Side-chain choices in a nanobody against glycine cleavage system H protein

Our starting design is a nanobody modelled against a set of strands and an adjoining loop on its target, the lipoyl-binding domain of glycine cleavage system H protein from Neisseria meningitidis serogroup B. All structures and outcomes here are computed, not measured.

Target sequence: TITVGITHHAQELLGDIVFVELPEVGANLAAEEQAGVVESVKAASDVYAPIAGEVVAVNEDLPSAPETANSDPYGAGWFFKLK

Starting design: QVQLVESGGGLVQPGGSLRLSCAASGFNSPNRELTFLGWFRQAPGQGLEAVAAIFIFGGFLYYADSVKGRFTISRDNSKNTLYLQMNSLRAEDTAVYYCAARFRSLIIPSRYDDYWGQGTLVTVSS

Predicted starting complex, target first:
Amino acid sequence: TITVGITHHAQELLGDIVFVELPEVGANLAAEEQAGVVESVKAASDVYAPIAGEVVAVNEDLPSAPETANSDPYGAGWFFKLK
Amino acid sequence: QVQLVESGGGLVQPGGSLRLSCAASGFNSPNRELTFLGWFRQAPGQGLEAVAAIFIFGGFLYYADSVKGRFTISRDNSKNTLYLQMNSLRAEDTAVYYCAARFRSLIIPSRYDDYWGQGTLVTVSS
């Protein structure tokens, strides 16, 4: 099981994140398949699956508090988990 | 193809109101989807500042802290027109205001394209 999110560098380039789109739990993603979106007033970027796998969890708190991806990208700002 | 044309700028006294319009065309395409509509401004000698925006998925609205409670962004989808209602204007709101749109490509992975209008000048002065 791996946890997917964005890096400190990515959140710096985006600036204040206002919207995140997460995949559906149960979705089967190919490697490099688009799994989600982050968008700020400055920019938008896709989030990709780093390997093929099934989405087993999504961070259901993140859409209501997308700024967590800025403040804690490696912790509470996680996006989804693959197996 | 995508064109954005702002209108509604002008000279107004402090405390006054203006409504900016942004007429949009060329939005229909099977190869891209709209993700963002917004207003930006640039005061003389300053950088570009995001003022208000609509994030299309979820319908989230953004406002800069400096304009919250005074400005309202809205969209008329039937006329492809974006609006900015500006109330209680202050001298520091003086700027050229730009309408912008962002599209995600449905053909090219990770490609987002931004389109901008030519701007409309708002001057708030007694």
């Amino acid at each position: 099981t791996i946890t997917v999110g964005i890096t400190h560098h990515a959140q710096e380039l985006l600036g204040d994140i206002v919207f995140v789109e997460l995949p559906e739990v149960g979705a089967n993603l190919a490697a490099e398949e688009q799994a989600g979106v982050v968008e700020s007033v400055k920019a938008a970027s896709d989030v990709y699956a780093p390997i093929a796998g099934e989405v087993v969890a999504v961070n259901e708190d993140l859409p209501s508090a997308p700024e967590t991806a800025n403040s804690d990208p490696y912790g509470a700002g996680w996006f989804f988990k693959l197996k | 193809q995508v064109q954005l044309v702002e209108s509604g700028g002008g000279l107004v006294q402090p405390g006054g109101s203006l409504r900016l319009s942004c007429a949009a065309s060329g939005f229909n395409s099977p190869n891209r989807e709209l993700t963002f509509l917004g207003w930006f401004r640039q005061a003389p000698g300053q950088g570009l500042e995001a003022v208000a925006a609509i994030f299309i998925f979820g319908g989230f609205l953004y406002y800069a802290d400096s304009v919250k409670g005074r400005f309202t962004i809205s969209r008329d989808n039937s006329k492809n027109t974006l609006y900015l209602q500006m109330n209680s204007l202050r001298a520091e709101d003086t700027a050229v205001y730009y309408c912008a749109a962002r599209f995600r490509s449905l053909i090219i992975p990770s490609r987002y394209d931004d389109y901008w209008g030519q701007g409309t000048l708002v001057t708030v002065s007694s």

Numbering is sequential along each chain and follows no antibody scheme. The binder's Phe36, Ala50, Phe55 and Tyr62 gather around Val41 in the target's loop, while its Phe57 and Phe60 meet target Phe19 on a strand. Binder Thr35 and Arg102 engage target Glu39, and binder Ser110 and Tyr112 reach target Asp46. Each mutant is made from the best design so far, the parent sequence, and compared with it.

Binder Phe55, in CDR2, lies against target Val18, Glu39, Ser40 and Val41. Does Phe55Asn weaken or strengthen the predicted association?

Result: It weakens it. The mutant cannot be placed reliably on the target. A small polar amide probably cannot cover the surface that the ring spans.

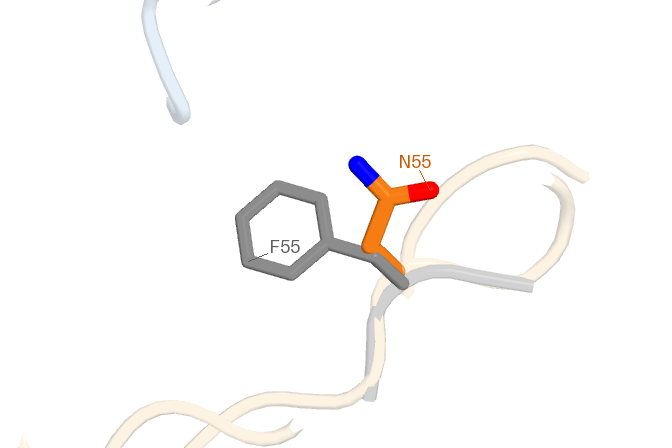
Phe55Asn, with the old binder laid onto the new pose, the old side chain gray and the new orange; target residues, blue elsewhere, are too distant to draw. In every panel, a dashed line is a polar contact in that particular model; the text follows the consensus of the predictions, so the two can differ.

In CDR3, binder Ser110 hydrogen-bonds to target Tyr48 and, through its backbone, to target Asp46. Is the Ser110Gly mutant a stronger binder?

Result: No, it is predicted to bind about as well, and serine stays. Glycine only grazes those partners. Elsewhere, binder Phe36 gains contact with target Glu39 and binder Phe40 with target Val41, while binder Phe55 trades target Val41 for Phe19. These shifts may offset the lost bonds.

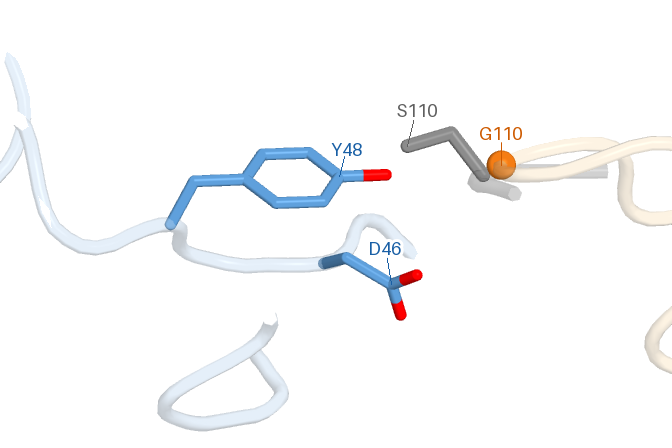
Ser110Gly beside target Asp46 and Tyr48.

Binder Tyr112, also in CDR3, rests on target Ala44 and Ser45 and hydrogen-bonds to Asp46. If the Tyr112Asp mutant were built, would it beat the parent sequence at binding?

Result: Probably not; it is expected to fall short. Its position on the target is uncertain. Aspartate removes the ring and would bring negative charge toward target Asp46, and either could hurt.

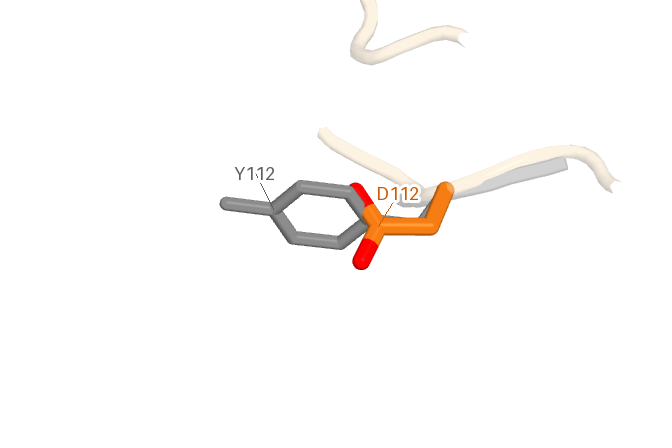
Tyr112Asp, with the old binder laid onto the new pose and no target residue near enough to draw.

Binder Phe36, in CDR1, presses against target Val41. Does Phe36Met loosen or tighten the modelled association?

Result: It loosens it. No dependable bound arrangement emerges. Methionine is hydrophobic too, so the loss suggests that the ring's flat, rigid shape matters.

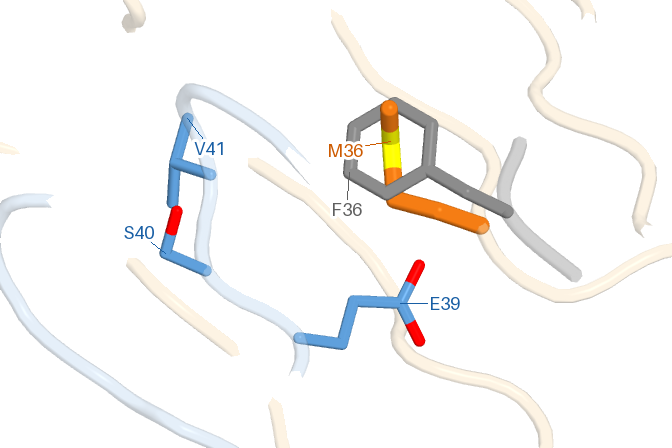
Phe36Met with target Glu39, Ser40 and Val41.

From CDR3, binder Arg102 forms a salt bridge with target Glu39, lies along Glu39, Ala43 and Ala44, and hydrogen-bonds to the backbone of Ser40, Val41 and Ala43. Does Arg102Tyr make a stronger binder?

Result: No, it is predicted to be weaker. The docking becomes doubtful, plausibly because tyrosine has neither the positive charge nor the spread of hydrogen-bond donors that arginine offers this loop.

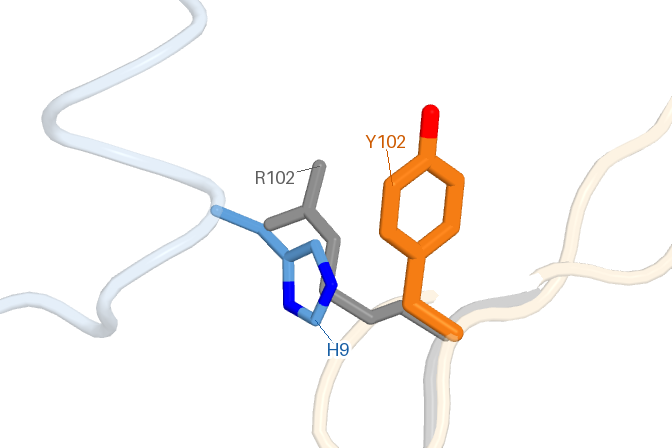
Arg102Tyr with target His9, the old binder laid onto the new pose.

Binder Phe57, in CDR2, leans on target Phe19. Would the Phe57Lys mutant, if built, outdo the parent sequence?

Result: Most likely, yes; predicted binding improves, and this becomes the parent sequence. Lysine keeps the contact with target Phe19 and adds a salt bridge to Glu21. Its hydrocarbon stem and charged tip appear to suit a strand where a ring sits near an acid.

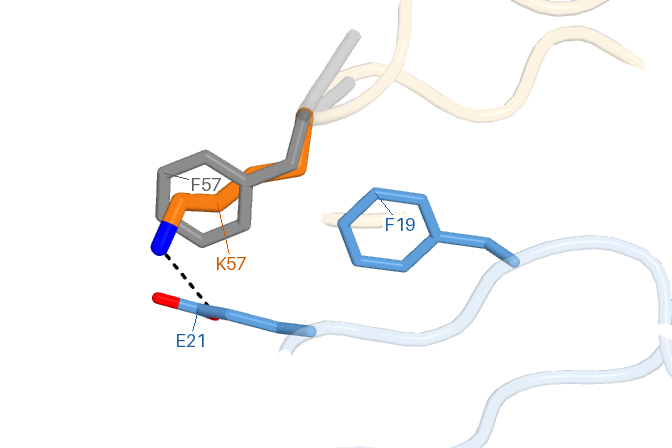
Phe57Lys beside target Phe19 and Glu21.

Return to binder Phe36 and its contact with target Val41. Does Phe36Gln weaken or strengthen the computed association?

Result: It weakens it greatly. The new contacts cannot be read with confidence, but a polar amide is presumably a poor partner for valine's methyl groups.

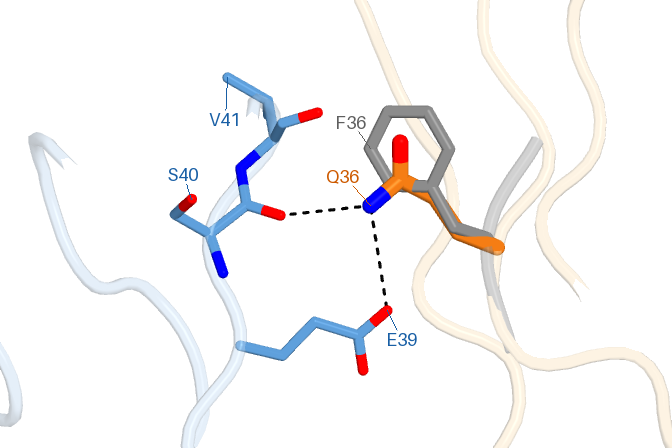
Phe36Gln with target Glu39, Ser40 and Val41.

Binder Lys57 touches target Phe19 and pairs with Glu21. Is the Lys57Trp mutant a stronger binder?

Result: No, it is a weaker one in the prediction. Its placement is unsettled. Like the original phenylalanine, tryptophan cannot form the salt bridge, which suggests that charge is worth more here than aromatic surface.

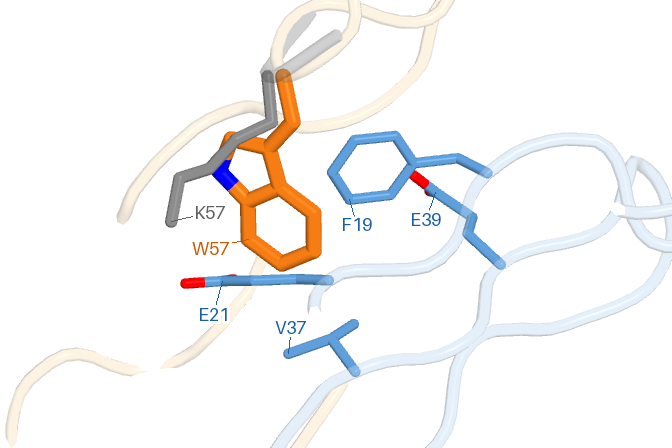
Lys57Trp with target Phe19, Glu21, Val37 and Glu39.

In the parent sequence carrying Lys57, binder Ser110 hydrogen-bonds to target Tyr48. Assuming Ser110Gly were built on this background, would it bind better?

Result: Most likely, though the predicted gain is slight; the mutation is carried forward. Glycine just brushes target Asp46 and Tyr48, so the contacts do not explain the gain. Given the earlier tie, the serine hydroxyl seems dispensable.

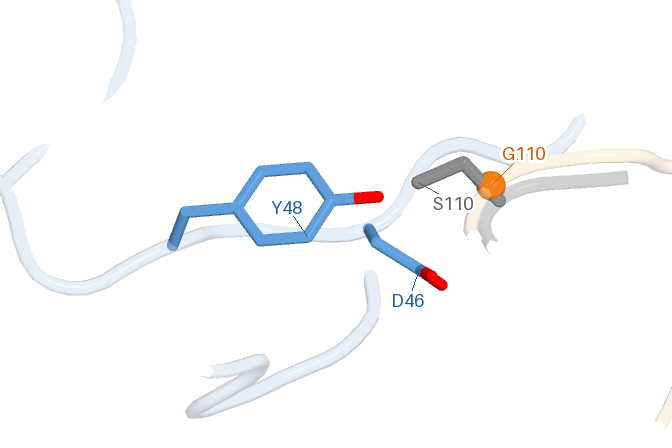
Ser110Gly with target Asp46 and Tyr48.

Binder Phe36 still sits against target Val41. Does Phe36Ile lower or raise the predicted affinity?

Result: It lowers it sharply. No trustworthy binding geometry is found. Isoleucine, methionine and glutamine all fall short, so the position appears to need the ring's breadth as well as its hydrophobicity.

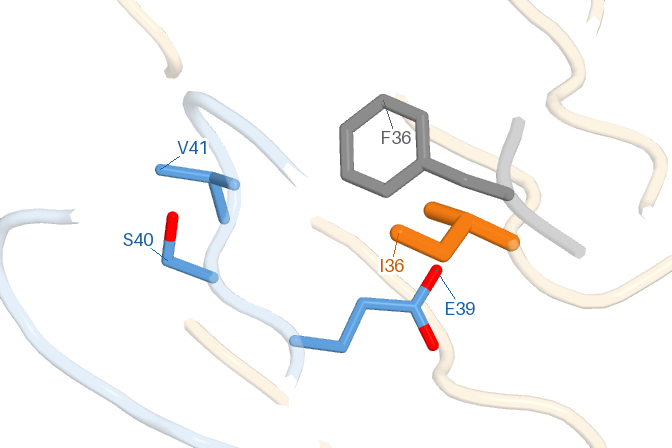
Phe36Ile with target Glu39, Ser40 and Val41.

Binder Phe60, in CDR2, contacts target Phe19. Is the Phe60Ile mutant a stronger binder?

Result: Yes, it is predicted to be far stronger, and it becomes the parent sequence. Isoleucine nestles against both Val18 and Phe19 of the target. A compact, branched side chain may fit this strand more comfortably than a bulky ring.

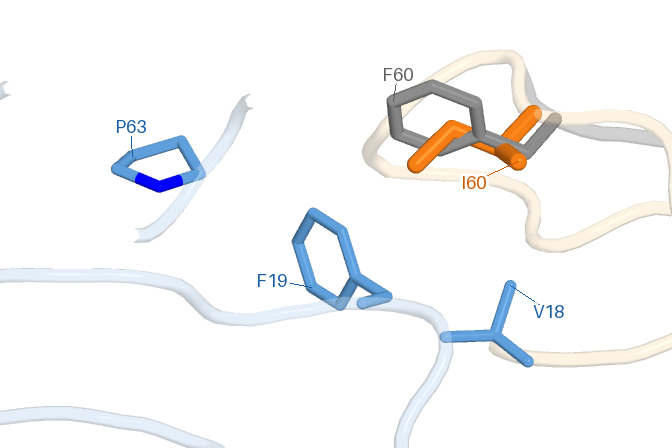
Phe60Ile with target Val18, Phe19 and Pro63.

Binder Arg102 now lies against target Glu39 and Ala43, keeping its salt bridge to Glu39 and its hydrogen bonds to the Ser40 and Val41 backbone. If made, would the Arg102Asp mutant beat the parent sequence?

Result: Probably not; it is expected to fall far short. The modelled complex is unreliable. Aspartate's side chain cannot donate those hydrogen bonds, and it likely turns attraction to target Glu39 into repulsion.

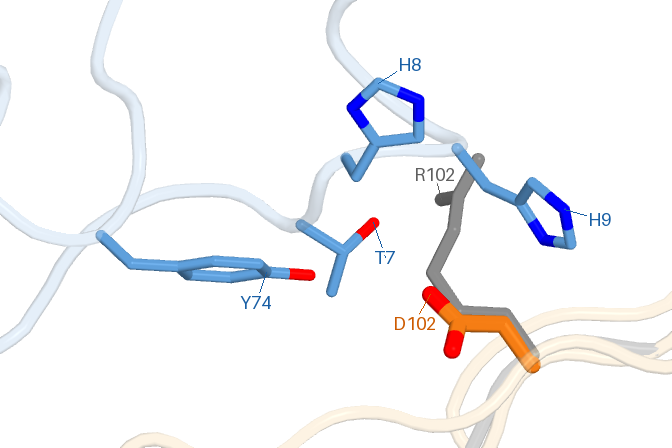
Arg102Asp with target Thr7, His8, His9 and Tyr74, the old binder laid onto the new pose.

Binder Ile60 rests on target Val18 and Phe19. Does Ile60Val weaken or strengthen the modelled association?

Result: It does neither, and isoleucine stays. Valine hardly reaches those residues, while binder Lys57, Tyr62 and Arg104 gain packing against target Glu21, Val18 and Gln34, respectively. These contacts may compensate, or shedding the ring may be what matters most at this position.

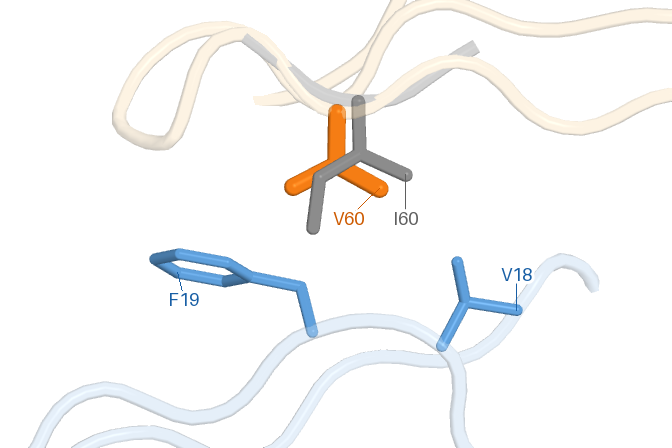
Ile60Val beside target Val18 and Phe19.

Binder Gly58, in CDR2, makes only glancing contact with target Phe19. Is the Gly58Glu mutant a stronger binder?

Result: No, it is predicted to be much weaker. Glutamate settles against target Phe19 but puts its charge near target Glu39. Although binder Arg102 gains contact with target Ala44, binder Thr35 loses its hydrogen bond to target Glu39, and binder Phe55 and Lys57 lose their hold on target Phe19. Repulsion and crowding probably both contribute.

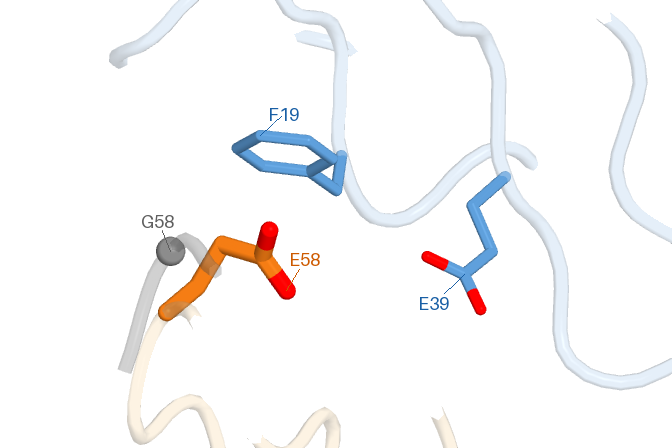
Gly58Glu with target Phe19 and Glu39.

The best design of the series is Phe57Lys + Phe60Ile + Ser110Gly. It is predicted to bind far better than the start, and its interface is modelled with confidence.

Final sequence: QVQLVESGGGLVQPGGSLRLSCAASGFNSPNRELTFLGWFRQAPGQGLEAVAAIFIKGGILYYADSVKGRFTISRDNSKNTLYLQMNSLRAEDTAVYYCAARFRSLIIPGRYDDYWGQGTLVTVSS

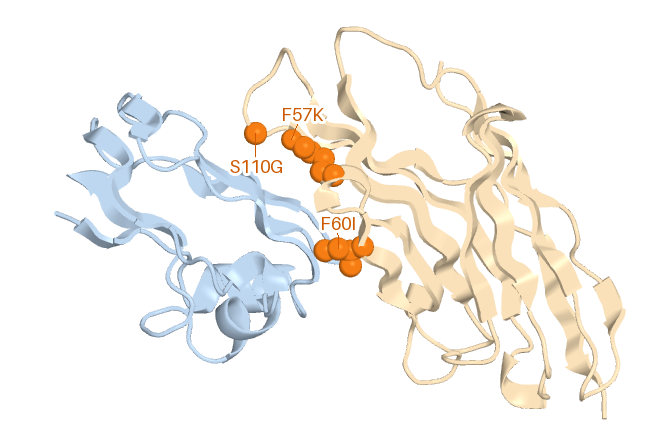
The whole final complex, with the target pale blue, the binder pale orange and side chains that differ from the start as orange spheres.

What, then, does this target want from a binder? The predictions favor phenylalanine at binder positions 36 and 55, enclosing target Val41 together with binder Ala50 and Tyr62. They favor arginine at 102, for target Glu39 and the loop backbone, and tyrosine at 112, for target Ala44, Ser45 and Asp46. In the best design, binder Thr35 also hydrogen-bonds to target Glu39 and binder Arg104 forms a salt bridge with target Asp46, though no mutant tests either.

Around target Phe19, the predictions favor lysine at binder position 57, within reach of target Glu21, and a compact branched side chain, isoleucine or valine, at 60. Glycine at 110 helps slightly at most. They disfavor giving up the rings at 36 and 55, putting aromatics in place of the positive charges at 57 and 102, and introducing acids at 58, 102 or 112, where the binder faces the target's own negative charges.